Q: A tryptophan sits in a helix near the end of this target, an HdeA/HdeB family protein from Puniceibacterium. The binder is a nanobody, numbered sequentially rather than by an antibody scheme.

Target: MKFTMLTALAAFTLTASGALALGQKECDLQGGLVMQVVEARKSGADNGAAAQLVQAGLDGEAQKYGAIVPAVVDWVYTLPEAQLGTAVGDSWVEGCLKQ

Starting binder: DVQLVESGGGLVQPGGSLRLSCAYSGSISSISLMDWYRQAPGKERELVAGIASIARLGADSTNYADSVKGRFTISRDSAKNTVYLQMNSLKPEDTAVYYCNAAPLAGVDDGDYWGQGTQVTVSS

In silico complex, binder last:
Amino acid sequence: MKFTMLTALAAFTLTASGALALGQKECDLQGGLVMQVVEARKSGADNGAAAQLVQAGLDGEAQKYGAIVPAVVDWVYTLPEAQLGTAVGDSWVEGCLKQ
Amino acid sequence: DVQLVESGGGLVQPGGSLRLSCAYSGSISSISLMDWYRQAPGKERELVAGIASIARLGADSTNYADSVKGRFTISRDSAKNTVYLQMNSLKPEDTAVYYCNAAPLAGVDDGDYWGQGTQVTVSS
Repeated sequence: MKFTMLTALAAFTLTASGALALGQKECDLQGGLVMQVVEARKSGADNGAAAQLVQAGLDGEAQKYGAIVPAVVDWVYTLPEAQLGTAVGDSWVEGCLKQ
Repeated sequence: DVQLVESGGGLVQPGGSLRLSCAYSGSISSISLMDWYRQAPGKERELVAGIASIARLGADSTNYADSVKGRFTISRDSAKNTVYLQMNSLKPEDTAVYYCNAAPLAGVDDGDYWGQGTQVTVSS
């Protein structure tokens, strides 16, 4: 009985961790991309340079999100400089998880 | 639960044009990112072009691989649930199997969806 419950918990844990991590994982990938745009702006890049820099820096599973980069750049470049911090990426992740 | 079907591939001469289609169906209300990838024999799959509709920004945007900029155009017809890849000025190095991919931009969903691919061959 107790071994069966431990086996079920292990199987459930793998399944639950995979599903939850997948959703959080995708939102975190997008948030990381947003923060790369923030960092490009803070480094002095203009819109076009930021888009190219961030697109060139995408790798692995984040590459698929390259299509959002131009719009994210345009949005980030409307933000007040005082707001350019980790909160930008965090707010993106929060919005992503609520969809 | 989402189905993607590519079409429009074929044999074409260098300098020619093709238009690929990716028709999507099923439960797709959260899918707002569509990409085209290609894979030539013995090579890694590579991103060719992508199109995103970003509801929270009220914006659409696209990107292209450097190797296809100016020659390929991605577009979407939402009324037909179809994404297109217009390929102009085709070169032998464009020869590959082309795949469409669909993914949500937000929330927890079933993850990535892929079509089975369509062959494009550019040869004299």

Where do they meet?

A: The binder's CDR2 reaches that tryptophan, W92. All three CDRs and some framework residues lie against the target's helical stretch from K64 to W75, and CDR3 also reaches target Q30, C96 and Q99. Every structure and binding outcome here comes from modelling, not measurement. Each trial mutates the parent, the best binder so far.

Q: The first trial is R to N at position 56, in CDR2. The arginine hydrogen-bonds to the target's W92 backbone and packs against W92, G95 and C96. Does this damage the interface?

A: Yes, predicted binding suffers badly, and no reliable pose emerges. Asparagine is probably too short to replace arginine's packing and hydrogen bond.

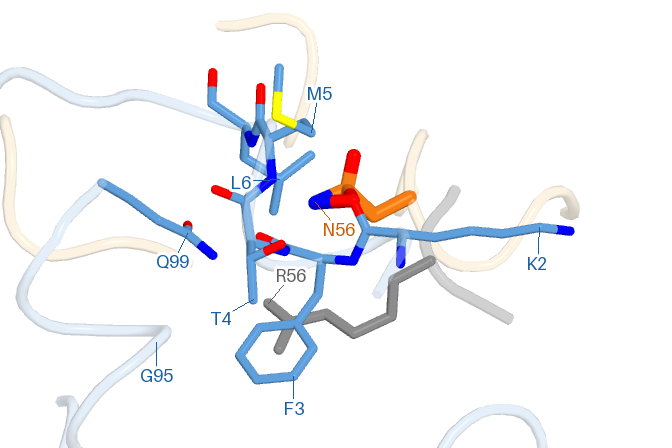
R to N at position 56 near target G95, Q99 and K2 to L6, with the old side chain gray, the new orange and the target blue. Each close-up shows one of several predicted models, with close polar atoms joined by dashes; the discussion ignores those that don't recur across predictions.

Q: Next come A to P at position 55, A to V at 103 and A to G at 106. Only A106 has steady contacts, with target C96 and Q99. What is the outcome?

A: A predicted improvement, and all three carry forward. V103 packs against target K64 and Y65, G106 only grazes the surface, and P55 makes no steady contact. Binder D110 gains a hydrogen bond to the target's G23 backbone. Valine's added packing may help, but no mutation is isolated.

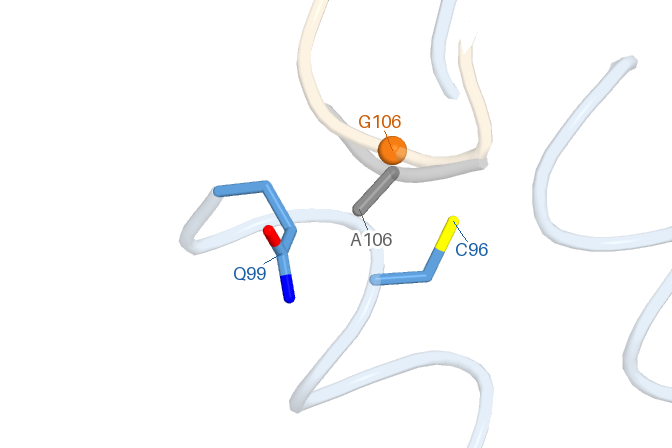
A to G at position 106, with target C96 and Q99.

Q: L to F at position 33 changes a CDR1 residue resting on target Y65. Good or bad for binding?

A: Bad: predicted affinity falls sharply, with no dependable pose. The rigid ring may be too bulky for the space beside Y65.

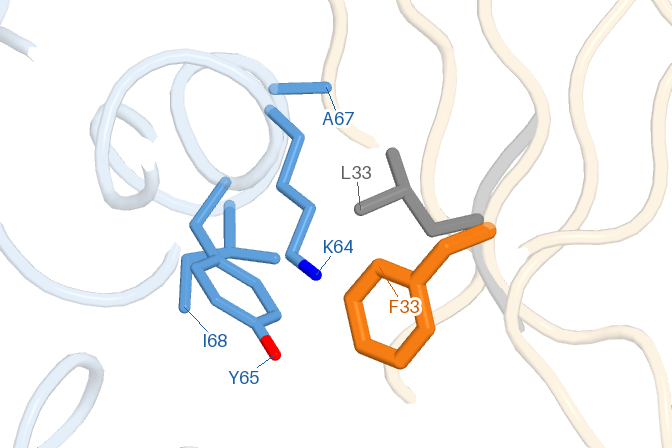
L to F at position 33, overlaid on the parent's pose, with target K64, Y65, A67 and I68.

Q: Take R to G at position 56 with G to K at 106. R56 holds target W92, while G106 brushes Q30, C96 and Q99. Does the binder attach better?

A: No, it is predicted to attach far less well. K106 packs on target Q99, but G56 has no steady contact. Binder L57 also loses target V72, and D110 its hydrogen bond. Removing arginine is a plausible cause, though lysine may contribute.

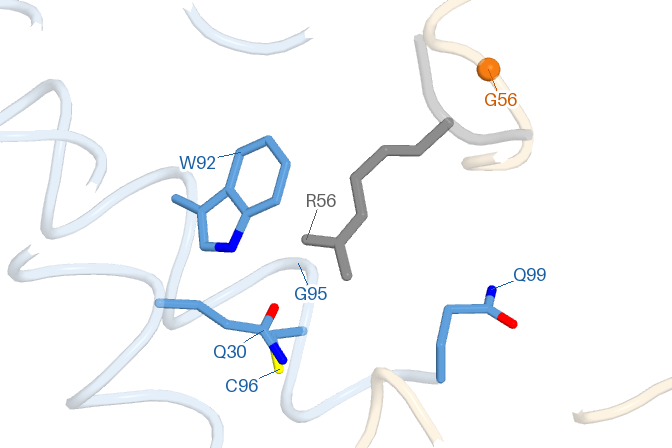
R to G at position 56, with target W92, G95 and C96.

Q: Is P to V at position 104 tolerated? This CDR3 proline only skims target Q30 and Y65.

A: No, much of the predicted affinity is lost. V104 makes no steady contact, and although neighbors find new ones, binder L57, S61 and V103 lose target V72, A71 and Y65 respectively. Proline's rigid ring probably shapes the loop.

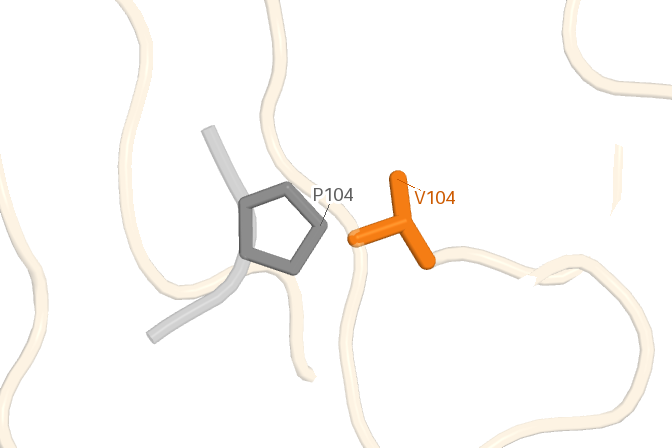
P to V at position 104, with no target residue close enough to draw.

Q: Consider D to Y at position 35, G to R at 107 and D to F at 110. D35 grazes target K64 and A67, G107 makes a backbone hydrogen bond with C96, and D110 contacts L22 and G23 near the like-charged E26. Stronger or weaker?

A: Far weaker in the prediction, with no credible pose. Three larger side chains may crowd the interface, but their effects cannot be separated.

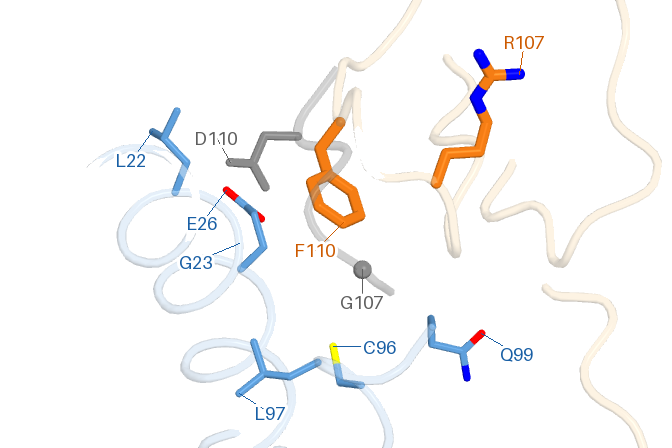
D to F at position 110 and G to R at 107, overlaid on the parent's pose, with target L22, G23, E26 and C96.

Q: Does R to F at position 56, with G to A at 106, harm the interface? R56 bonds to target W92, and G106 sits lightly against C96 and Q99.

A: Yes, binding is expected to suffer greatly. F56 packs on W92 and A106 on C96 and Q99, but the pose shifts, costing contacts with target I68, A71 and V72. Phenylalanine cannot donate arginine's hydrogen bond, which may explain the drift.

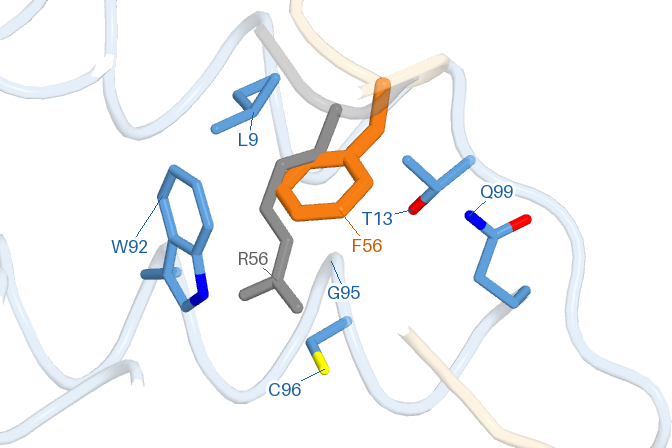
R to F at position 56, with the parent overlaid on the new pose, near target W92, G95 and C96.

Q: What comes of L to F at position 33, G to D at 50 and L to I at 105? L33 touches target Y65 and G50 grazes A67. L105 packs on Y65 and I68, its backbone hydrogen-bonding to Q30.

A: A large predicted reduction, without a trustworthy pose. F33 does that alone, so little is learned about the other two.

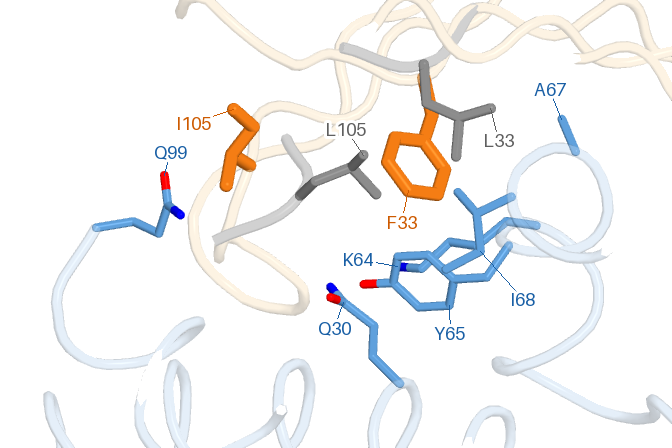
L to I at position 105 and L to F at 33, overlaid on the parent's pose, with target Q30, Y65 and I68.

Q: Now A to S at position 52, D to R at 110 and D to N at 112. A52 packs on target A67 and I68, D110 contacts L22 and G23, and D112 forms a salt bridge with K64. Good or bad?

A: Bad: computed binding drops steeply and the pose is uncertain. Losing the salt bridge or putting a hydroxyl against nonpolar residues could outweigh any attraction between R110 and target E26.

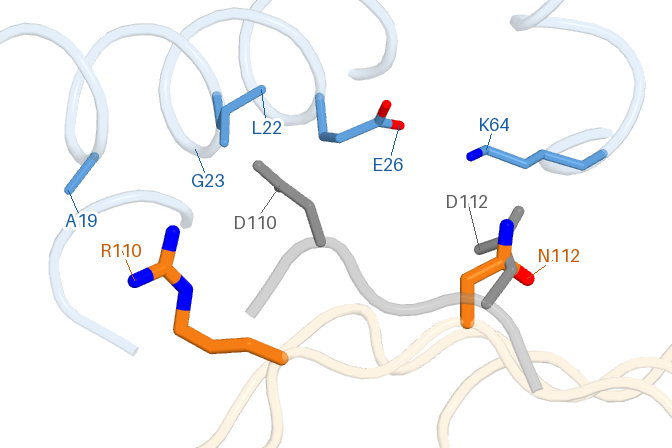
D to R at position 110 and D to N at 112, overlaid on the parent's pose, with target L22, E26 and K64.

Q: Does the binder hold on better after L to F at position 105, G to S at 107 and D to S at 110? The originals hydrogen-bond to target Q30, C96 and G23 respectively, and L105 packs on Y65 and I68.

A: No, it is predicted to hold less well. F105 packs on Q30 and I68 but leaves Y65, and the serines only graze the target. Those hydrogen bonds disappear, suggesting that CDR3 sits differently.

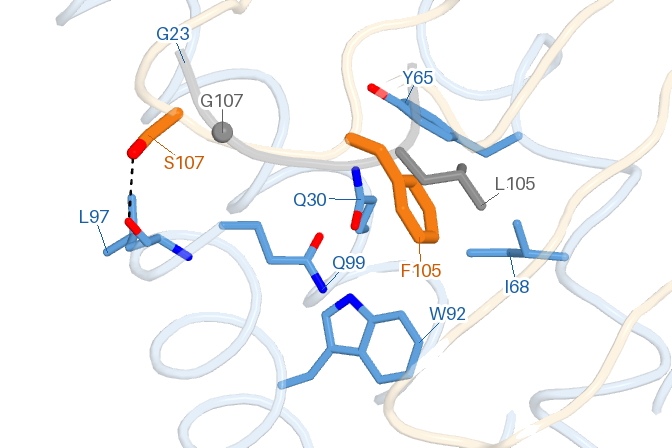
L to F at position 105 and G to S at 107, with target G23, Q30, Y65 and I68.

Q: Is I to R at position 31 tolerated? This CDR1 isoleucine has no steady target contact.

A: No, predicted affinity falls a long way. R31 reaches target Q99, while binder D110 loses its hydrogen bond to target G23. These contacts hardly explain so large a drop.

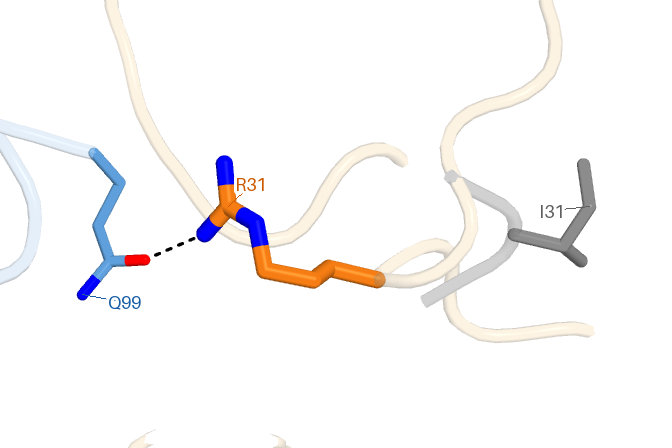
I to R at position 31, with the parent overlaid on the new pose, near target Q99.

Q: With V to L at position 103 and G to L at 107, is the binder stronger or weaker? V103 rests on target K64 and Y65, and G107 bonds to the C96 backbone.

A: Much weaker by prediction, with no convincing pose. The close backbone approach at 107 may leave no room for a side chain, though L103 could also interfere.

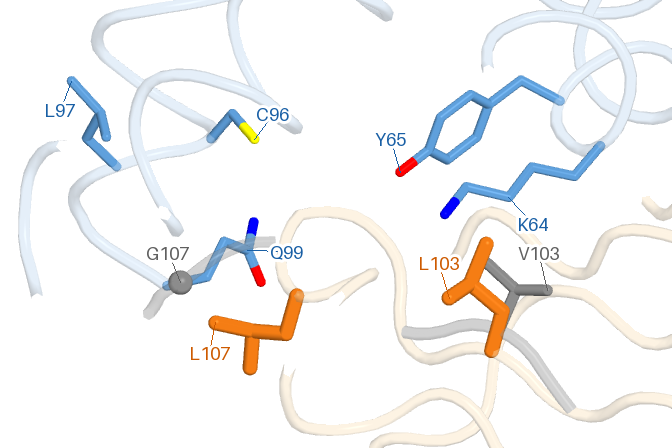
G to L at position 107 and V to L at 103, overlaid on the parent's pose, with target K64, Y65 and C96.

Q: I to Y at position 54 replaces a CDR2 residue packed on target I68. Does the interface suffer?

A: Yes, predicted binding suffers severely. Y54 packs on target W92 instead, and binder R56 loses its hydrogen bond there. The larger ring seems to displace the arginine.

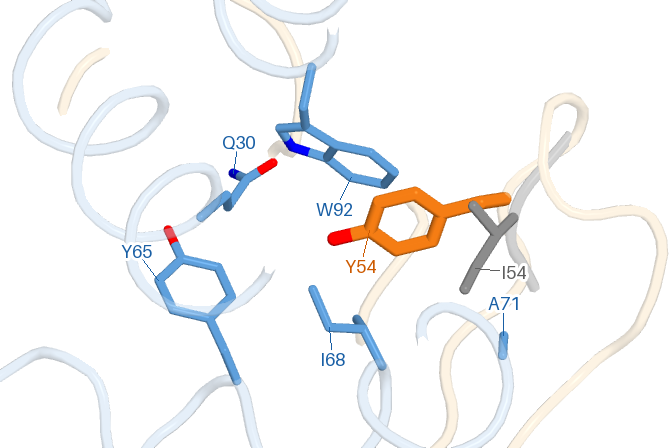
I to Y at position 54, with target I68, A71 and W92.

Q: What follows from V to I at position 108, where valine just brushes target G23?

A: No meaningful predicted shift, so the parent stays. I108 makes no steady contact, and its extra carbon probably has little to pack against.

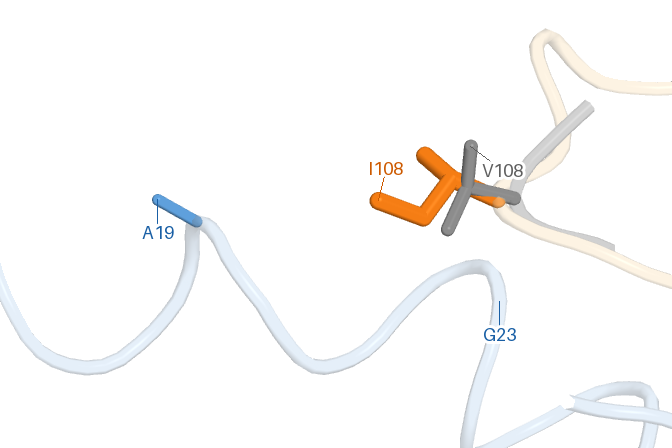
V to I at position 108, with target A19 and G23.

Q: L to I at position 33 again alters the contact with target Y65. Good or bad?

A: Good: predicted affinity rises, and I33 carries forward. It keeps Y65 and adds target I68. Isoleucine matches leucine in size but branches nearer the backbone, which apparently fits here better than leucine or phenylalanine.

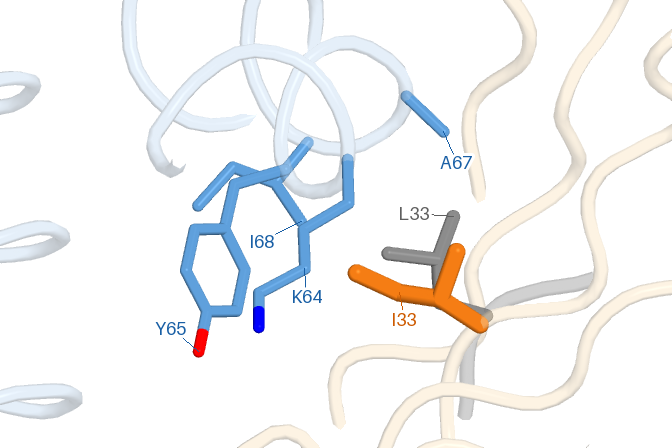
L to I at position 33, with target K64, Y65, A67 and I68.

Q: On this parent, does I to R at position 31 make the binder attach better? I31 still lacks steady contacts.

A: No, modelled attachment is far poorer. R31 again reaches target Q99. Binder S61 gains a hydrogen bond to target A71, but R56 loses packing on W92 and C96, and L57 on V72. CDR2 may be pulled out of place.

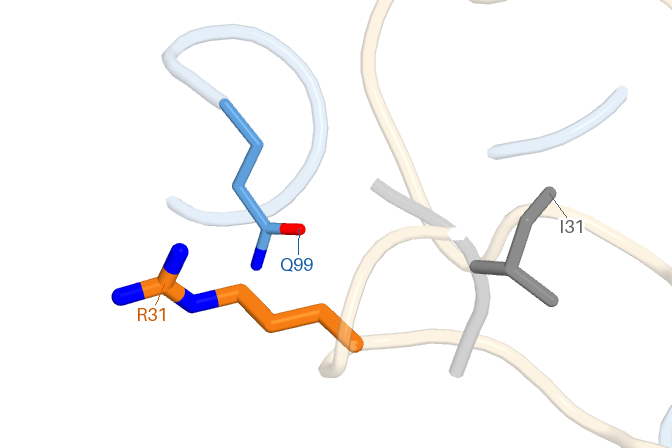
I to R at position 31, with the new parent overlaid on the variant's pose, near target Q99.

Q: Is I to R at position 31 tolerated together with S to N at 32? Neither original has a steady target contact.

A: Yes, and predicted affinity even improves, so both carry forward. Neither new residue steadily touches the target. Binder G106 gains a backbone hydrogen bond to target Q99, while R56 loses C96. Since R31 alone is unfavorable, N32 makes the difference, perhaps by reshaping CDR1. Whether it helps without R31 is unknown.

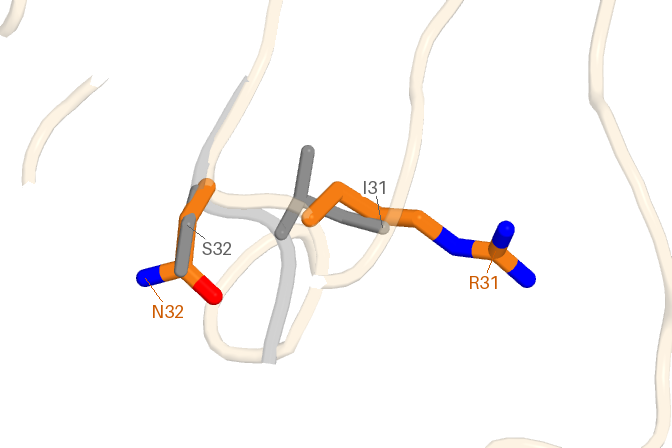
S to N at position 32 and I to R at 31, with no target residue close enough to draw.

Q: Take G to D at position 50, R to H at 56 and L to M at 57. G50 grazes target A67, R56 holds W92 and G95, and L57 nestles among A71, V72, W75 and W92. Stronger or weaker?

A: Far weaker in the model, with no reliable pose. Histidine lacks arginine's reach and aspartate may bury a charge, but no single cause is established.

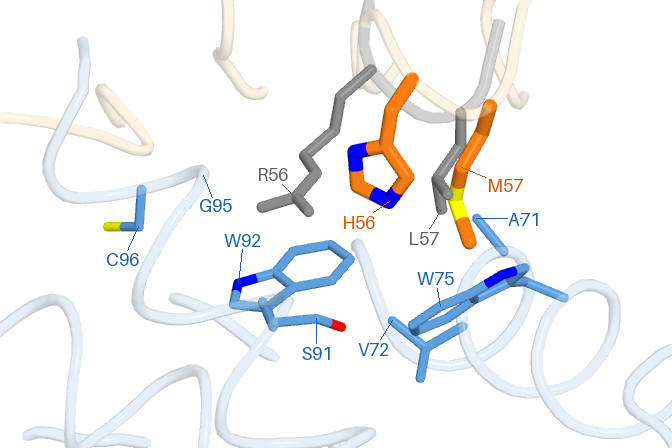
L to M at position 57 and R to H at 56, with target A71, V72, W75 and W92.

Q: Which design is best overall?

A: The one that adds R31, N32, I33, P55, V103 and G106 to the start. It is predicted to bind far better than the starting binder, with a confidently modelled interface.

Final binder: DVQLVESGGGLVQPGGSLRLSCAYSGSISSRNIMDWYRQAPGKERELVAGIASIPRLGADSTNYADSVKGRFTISRDSAKNTVYLQMNSLKPEDTAVYYCNAVPLGGVDDGDYWGQGTQVTVSS

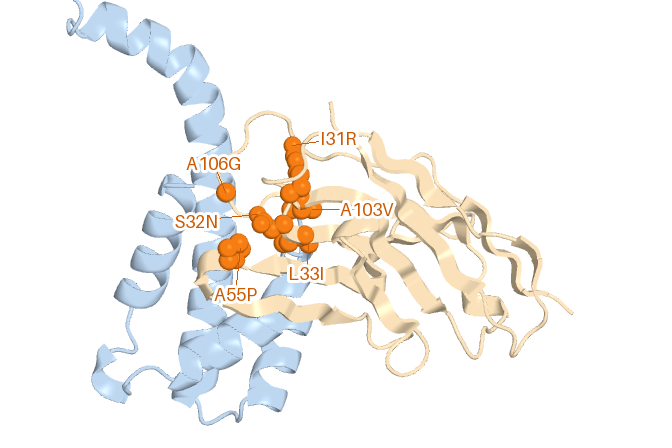
The final complex, with the target pale blue, the binder pale orange and the mutated side chains as orange spheres.

Q: What does this target want from a binder?

A: The predictions favor compact nonpolar side chains along the target's K64 to I68 stretch: binder I33, A52, I54, V103 and L105. Binder L57 fills the hydrophobic patch beside target W75 and W92, and R56 supplies both packing and a hydrogen bond at W92.

Polar contacts surround this core. Binder S61 and N63 hydrogen-bond to the target's A67 backbone, and acidic D112 pairs with target K64. The backbones of binder Y64, L105 and G106 bond to target Q55, Q30 and Q99 respectively.

The predictions also favor keeping P104, probably for loop shape, and G107, though it is only ever changed alongside other residues. They disfavor aromatic rings at 33 and 54, every tested variant that replaces R56, and R31 without N32.